Interviewer: The target is a biotin-dependent carboxyltransferase from a Chloroflexota bacterium.

Target sequence: MEHHRPHRYGPVRPAATAPGALPTGGSPSVRAGVIEVVSGGTWTTIQDRGRPGWERYGVSPGGPADWFSAAAANALVGNDPDAALVECTLMGPTLRFRREATVALMGGETLAIENGIAFPLAAGAELKIGRVRRGLRTYVAVRGGIAVPRVMGSRALCQLGRFGGGFGRPLEVGDQLPVGKATAQPPPPLPLPKGRGLRSGGGRFLKRLPLVGPWEVRVMAGPHTSAFGADDFARFLNTAFPVTPRANRMGMRLRAPGFRVQATEILTTPVTQGAVQVTPSGEAIVLLAEHQTTGGYPVIATVISADWPLLGQARPGDTIHFREVSLAEAQRARSRLDGWFGQ

Starting binder: MSKEFKQLARKFAELLTDQFVLGEQAEHALYTNSPKVPKIKKEHKKVLKKQRETLKEMEKLLDPDDKEAQEIYEENKEQYKENVEDFKELFG

Co-folded model of the target and the binder:
Amino acid sequence: MEHHRPHRYGPVRPAATAPGALPTGGSPSVRAGVIEVVSGGTWTTIQDRGRPGWERYGVSPGGPADWFSAAAANALVGNDPDAALVECTLMGPTLRFRREATVALMGGETLAIENGIAFPLAAGAELKIGRVRRGLRTYVAVRGGIAVPRVMGSRALCQLGRFGGGFGRPLEVGDQLPVGKATAQPPPPLPLPKGRGLRSGGGRFLKRLPLVGPWEVRVMAGPHTSAFGADDFARFLNTAFPVTPRANRMGMRLRAPGFRVQATEILTTPVTQGAVQVTPSGEAIVLLAEHQTTGGYPVIATVISADWPLLGQARPGDTIHFREVSLAEAQRARSRLDGWFGQ
Amino acid sequence: MSKEFKQLARKFAELLTDQFVLGEQAEHALYTNSPKVPKIKKEHKKVLKKQRETLKEMEKLLDPDDKEAQEIYEENKEQYKENVEDFKELFG
């Protein structure tokens, strides 16, 4: 009998001293205490592009579950697209701003502020994000960026390592967030895709990705074809996969038709975000942003990076269908999304 | 499929999403030995109870000639059974 708590696989013991890193933050240019957490919501964390390069130490790269919405929210307020921001899952926080600020929301829709605009907040204002009504995760960018200390090159929370994200945990009541410096100048105009020119004025981000299912998610065949039956990949492409509530930022379990793994167990191998693993019980697990760095389950398919944002917005009870694309199509799909940021 | 049945199916889907977030909270709290574990367990039980109640109401509205509604109900019922087992595994 194998374990089936994929989220409880013992993490590689974080080198509790390998980051060695007491936070090195606290730059004099950082505005401490700009944001007070009045309520933390259900799962609210600080994310940035993540920390690649630490995988051999068992540290996941991390980063936003929906990288496109995170980048868009940052761009709206004139931040680097990879700057640190707030990721809110399902029920968002209430944030009090001790100074005037400019914010933007992208991703899952709430009743707080219309997505896709930069919105000014007066000193003392409270921003109540509330429940995400369409999609799953909302991203809140603040002009200047969330300036919690970097750990191993990133401000993002490493949940299993209990470091980063300011507090080594999700946000809680009473937490205070620093904000980096921003110029007094307005955010620059957002670029449009090639051939559309630049749009001046307004500060509106027009591109929207789907927030509700059913989901079509693009894949390439995985690296472990010998572990599956000859028709299993075709069956995979023709299967509707309900999303189960067994999910987190590490991975999401899909209800599957019981694929049989034909090969003996594979050795532990490196895995990437978007990998679709098949467990011994025949269920599928799609690896997300904070996935473990190695795994022992064979991979039937890999979700292209252009569609990782869709995985970040899919809810339990939604259905996912997978469609095969070529490497060239995958690269083109990603380039189209990157074009919204001018690189 | 009746409007009432569709609303119950939507409610069940929302309860699955609530359970997802509670599961993420539970795994974190268990990993960190948080004193919040008993509260999270209690909230998880409440969500499971609401799932069961919603399934009972869906069953009452089930038209035996509506194949689509029947498939939705059976899928949700199967998912609920798995959710109960997952709760047992998570909290012992």

Designer: Every structure and binding outcome here is computed, with the verdicts drawn from predicted interfaces rather than measurements.

Interviewer: Is weaker binding expected from a variant with F to I at position 20, E to K at 27 and E to Y at 82?

Designer: Yes, far weaker, with no reliable complex predicted. In the starting binder, our reference for now, F20 on the first helix nestles among target residues including L136, P245 and P316. E27 hydrogen-bonds to the target's N248, and E82, on the third helix, pairs with its R255. Shorter, branched isoleucine may fit that greasy patch poorly, but any of the edits could be responsible.

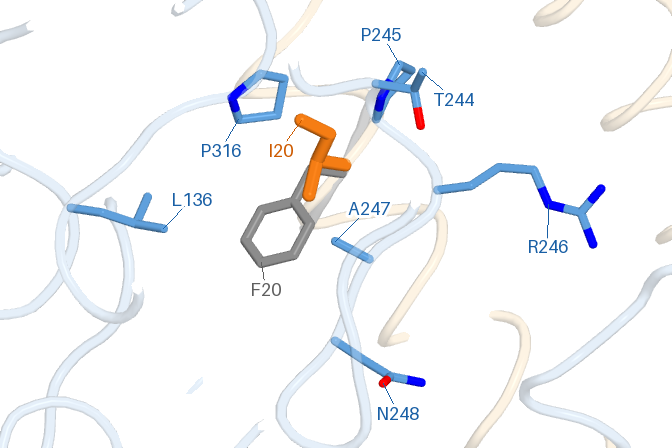
F to I at position 20, overlaid on the reference pose, with the old side chain gray, the new one orange and target residues, including L136, P245 and P316, blue. Only one of the repeated predictions is pictured each time, with dashes for its possible hydrogen bonds; the discussion ignores those that don't recur across predictions.

Interviewer: How would binding shift with L to K at position 16 and E to D at 82?

Designer: It would probably weaken sharply, and no convincing pose emerges. L16 lies against the target's P245 and P316, nonpolar rings that offer lysine's charge no partner. Aspartate keeps the charge at 82 but may fall short of the target's R255.

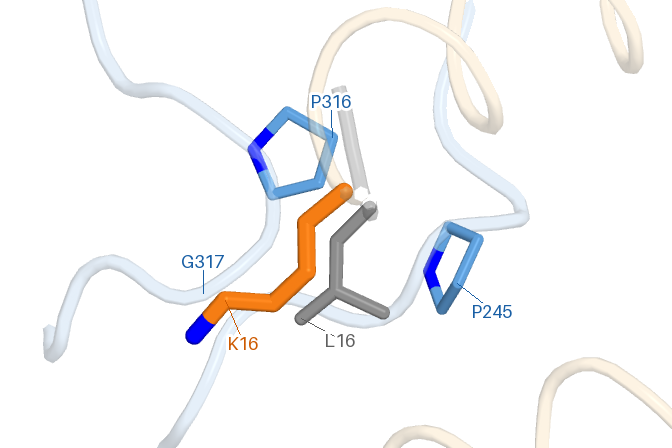
L to K at position 16, with target P245, P316 and G317.

Interviewer: What's the verdict on E to A at position 14 and E to D at 89?

Designer: Unfavorable: much weaker predicted binding, without a trustworthy pose. E14 forms salt bridges with the target's R131 and R315, which alanine cannot make. E89 pairs with the target's R246, and aspartate has less reach. Their separate effects are unknown.

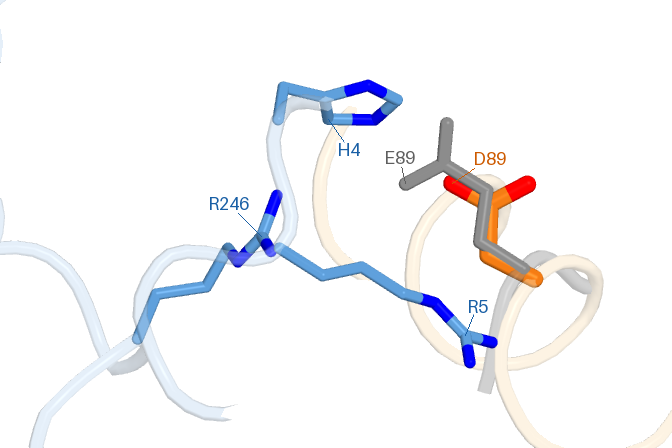
E to D at position 89, overlaid on the reference pose, with target H4, R5 and R246.

Interviewer: Do A to L at position 13, E to M at 24 and E to N at 82 weaken the interaction?

Designer: No, it is predicted to tighten, and this variant becomes the reference. A13 only grazed the target's P316, whereas leucine reaches its G317. M24 gives up glutamate's hydrogen bonds to the target's W43 and R249 backbone, but still rests against W43 and N248. N82 touches the target's R255 without a salt bridge, and no longer puts a negative charge near its E283. Better nonpolar contact and less repulsion may outweigh the lost bonds, along with contacts lost by the binder's T32 and Q79.

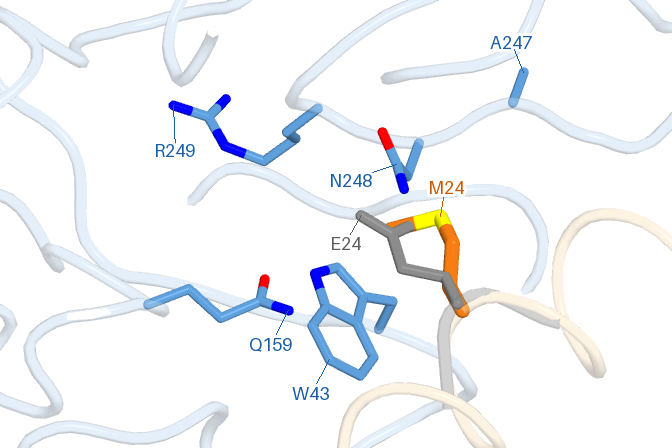
E to M at position 24, with target W43, N248 and R249.

Interviewer: Is weaker binding predicted for F to A at position 20 and Q to L at 25?

Designer: Yes, much weaker; the prediction finds no dependable pose. Alanine would leave a gap where F20 meets the target's L136, P245 and P316. Q25 lies against the target's W43 and hydrogen-bonds to its T42 backbone, a bond leucine's side chain cannot supply.

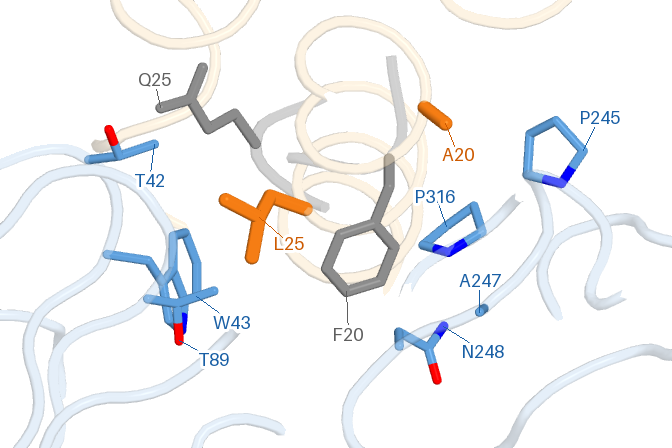
F to A at position 20 and Q to L at 25, with target T42, W43, P245 and P316.

Interviewer: What happens with D to E at position 18, M to K at 24 and Q to I at 25?

Designer: Binding would likely fall steeply, and the placement becomes uncertain. Lengthening D18 could disturb its salt bridge with the target's R131. Lysine puts a charge where methionine covered the target's W43 and N248, and isoleucine forfeits Q25's hydrogen bond.

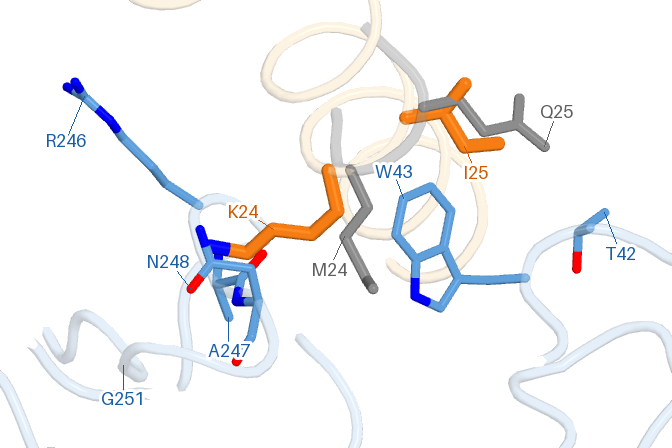
M to K at position 24 and Q to I at 25, overlaid on the reference pose, with target T42, W43 and N248.

Interviewer: What's your call on E to K at position 14 and E to S at 27?

Designer: Strongly unfavorable in the prediction, which yields no credible complex. Lysine would face the target's R131 and R315 with a like charge, plausibly turning attraction into repulsion. Serine may be too short to keep E27's hydrogen bond with the target's N248.

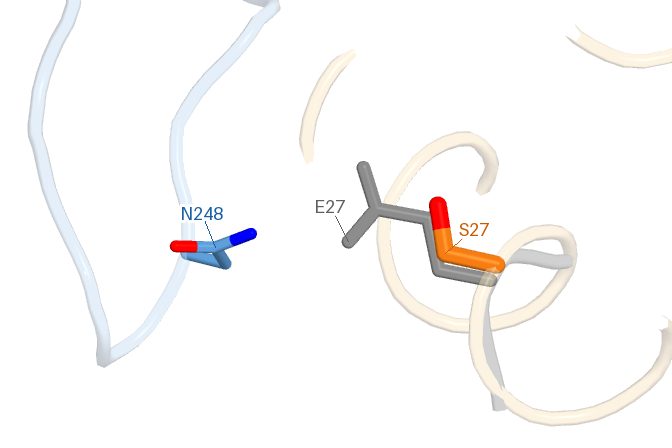
E to S at position 27, overlaid on the reference pose, with target N248.

Interviewer: Is the interaction loosened by K to S at position 36 and E to R at 89?

Designer: Yes, it is predicted to weaken. K36, on the second helix, only brushed the target's E172, and serine makes no lasting contact. R89 leans against the target's R246, replacing a salt bridge with neighboring positive charges. Elsewhere, the binder's N82 gains a hydrogen bond to R255, while its T17 slips off P316. The charge reversal could cost something, but it isn't isolated here.

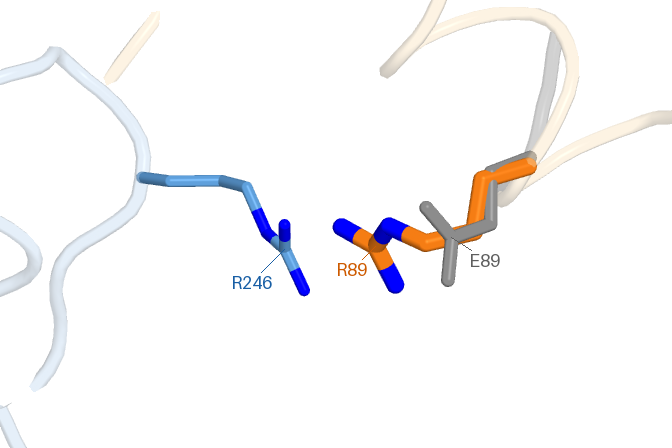
E to R at position 89, with target R246.

Interviewer: Would you expect poorer binding from D to G at position 18, F to L at 20 and Q to D at 25?

Designer: Yes, far poorer, and no pose is predicted with confidence. Glycine removes the salt bridge to the target's R131 and tends to destabilize helices. Leucine changes the shape filling the patch around the target's P245, and aspartate cannot donate a hydrogen bond to its T42 backbone as glutamine can.

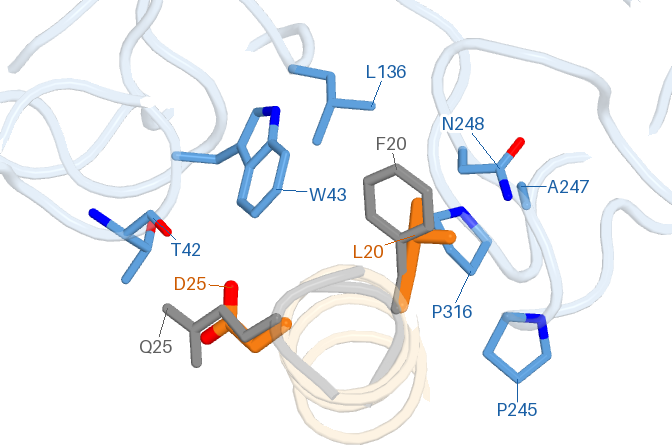
F to L at position 20 and Q to D at 25, overlaid on the reference pose, with target T42, W43, L136 and P245.

Interviewer: How would binding respond to M to W at position 24 and Y to A at 31?

Designer: It would probably drop a long way, with no settled pose. Rigid, bulky tryptophan may not fit where methionine lies between the target's W43 and N248. Alanine also removes Y31's hydrogen bond to the target's L160 backbone and the ring that lay against its R162.

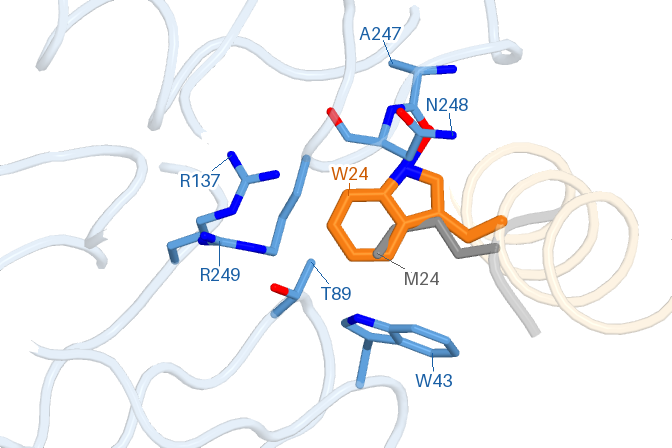
M to W at position 24, with target W43, T89 and N248.

Interviewer: What's the verdict on E to Y at position 14 and Q to E at 19?

Designer: Unfavorable: far weaker modelled binding and no reliable placement. Tyrosine lacks the charge to pair with the target's R131 and R315, while glutamate adds a charge where Q19 touches its nonpolar P245. Every replacement of E14 so far has fared badly, though always alongside another edit.

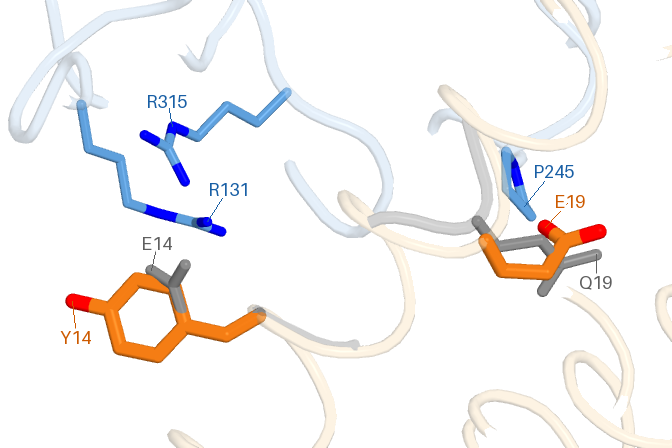
E to Y at position 14 and Q to E at 19, overlaid on the reference pose, with target R131, P245 and R315.

Interviewer: Do L to A at position 13 and T to I at 17 weaken the interaction?

Designer: Yes, by a large margin in the prediction. Alanine loses leucine's contact with the target's G317. I17 still touches the target's L90 but meets R315 instead of P316. Both edits draw contact away from the target's P316–G317 stretch, which may explain the decline.

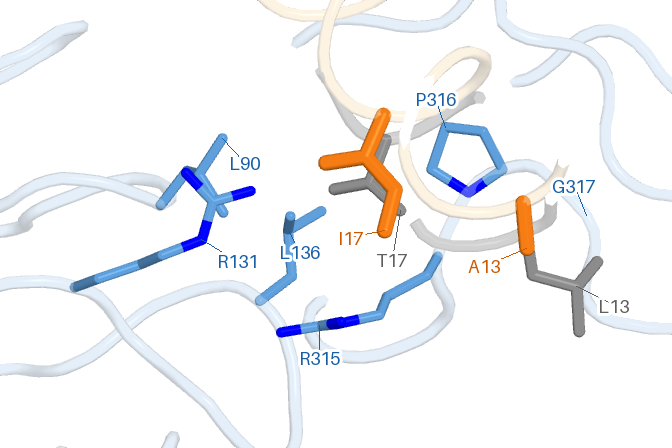
T to I at position 17 and L to A at 13, with target L90, R315, P316 and G317.

Interviewer: Is weaker binding expected from L to K at position 13 and Y to A at 31?

Designer: No, much stronger binding is predicted, and this becomes the reference. Lysine keeps the contact with the target's G317 and adds a salt bridge to its D318, a plausible source of the gain. A31 loses tyrosine's bond to the target's L160, but its backbone hydrogen-bonds to R162. The binder's M24 also picks up T89, while its F20 leaves N248. Since alanine at 31 is tolerated here, tryptophan at 24 looks the likelier problem in the earlier pairing.

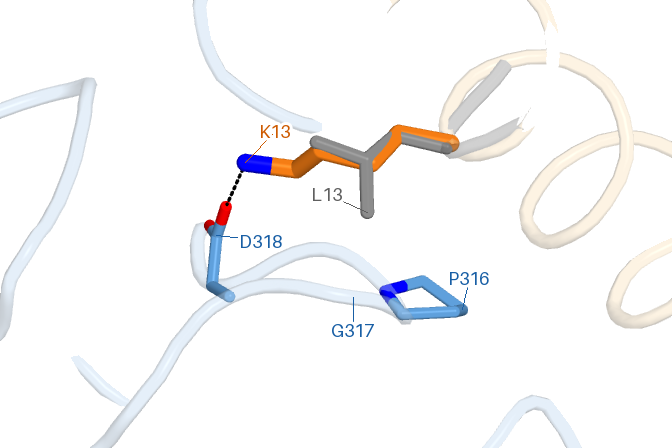
L to K at position 13, with target P316, G317 and D318.

Interviewer: How would binding shift with F to M at position 20 and E to R at 89?

Designer: It would probably strengthen, so both edits join the reference. M20 keeps the target's L136, P245, A247 and P316, although it and M24 both lose touch with T89. R89 again sits against the like-charged R246. The contacts don't explain the gain. Flexible methionine may settle more comfortably, but R89 has now accompanied both a decline and an improvement, so neither edit can take the credit.

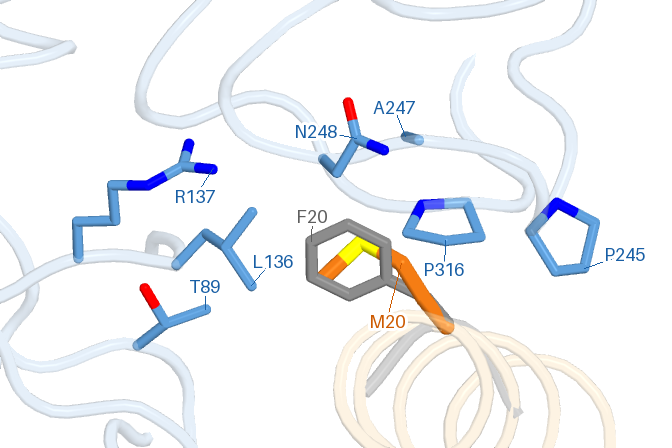
F to M at position 20, with target T89, L136, P245, A247 and P316.

Interviewer: What do you make of Q to M at position 25 and E to Y at 27?

Designer: They are very unfavorable for predicted binding, leaving no convincing complex. Methionine could cover the target's W43 but cannot replace glutamine's bond to the T42 backbone. Tyrosine is probably the wrong size and shape to reproduce E27's bond with the target's N248.

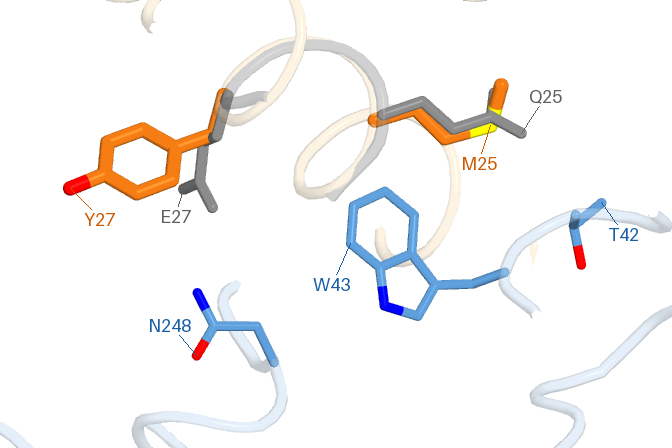
Q to M at position 25 and E to Y at 27, overlaid on the reference pose, with target T42, W43 and N248.

Interviewer: Does binding suffer with K to A at position 13 and M to F at 20?

Designer: Yes, it is predicted to weaken greatly. Alanine gives up the target's G317 and the D318 salt bridge, merely skimming P316. Phenylalanine keeps methionine's partners and regains T89. The binder's E75 and Q79 find new contacts, while its T32 loses R162. Because F20 served in earlier references, I suspect the missing lysine, though these edits aren't separated.

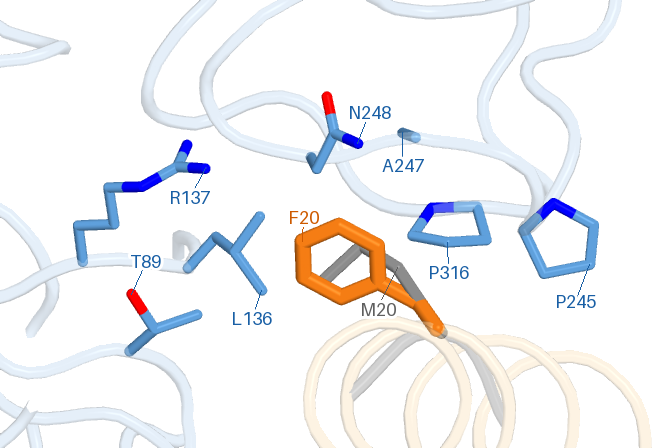
M to F at position 20, with target T89, L136, P245 and P316.

Interviewer: Is weaker binding predicted for M to N at position 20, V to N at 21 and T to E at 32?

Designer: Yes, far weaker in the prediction, with no dependable pose. M20 covers the patch around the target's L136, and V21 sits against its T42 and L90. Asparagines there would probably bury polar groups without partners. Glutamate might pair with the target's R162, which T32 touches, but any benefit is hidden.

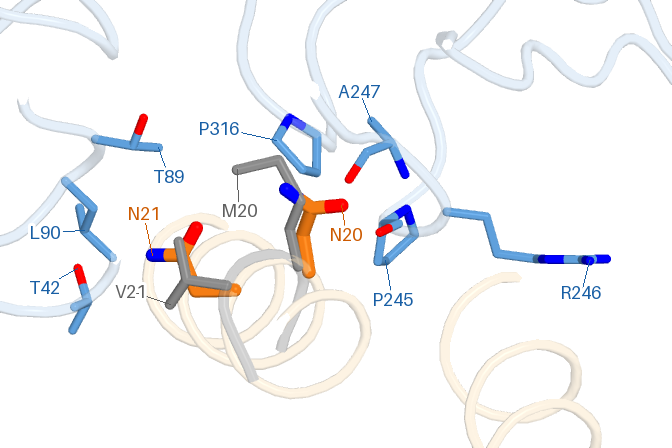
M to N at position 20 and V to N at 21, overlaid on the reference pose, with target T89, L90, P245 and P316.

Interviewer: Which design comes out best overall?

Designer: The one carrying K13, M20, M24, A31, N82 and R89. It has a confidently modelled interface and is predicted to bind far better than the starting binder.

Final binder: MSKEFKQLARKFKELLTDQMVLGMQAEHALATNSPKVPKIKKEHKKVLKKQRETLKEMEKLLDPDDKEAQEIYEENKEQYKNNVEDFKRLFG

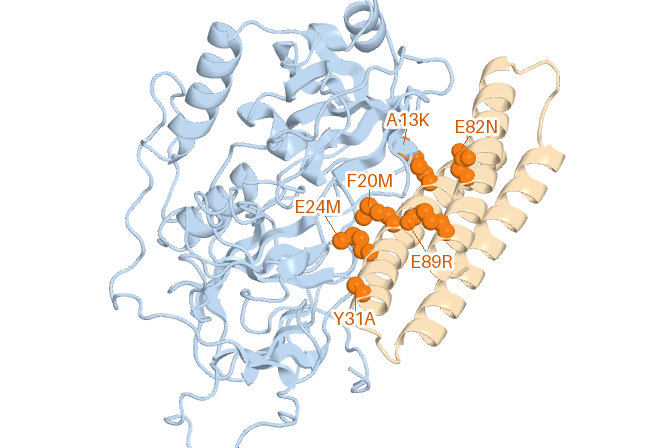
The final complex, with the target pale blue, the binder pale orange and side chains that differ from the start as orange spheres.

Interviewer: What does this target want from a binder?

Designer: The predictions favor a first helix with a nonpolar center: L16 and methionine or phenylalanine at 20 against the target's P245 and P316, T17 and V21 against its L90, and M24 and H28 against its W43. Around that center, they favor K13 reaching the target's D318, acidic E14 and D18 facing its arginines, and Q25 and E27 hydrogen-bonding to its T42 and N248. Position 31 can be small. On the third helix, D86 pairs with the target's R246, while the preferences at 82 and 89 are less clear.

They argue against small or polar residues at 20, lysine at 16 or 24, tryptophan at 24, trimming 13 back to alanine, and replacing E14, D18, Q25 or E27. Every variant combined edits, so each of these preferences remains an inference.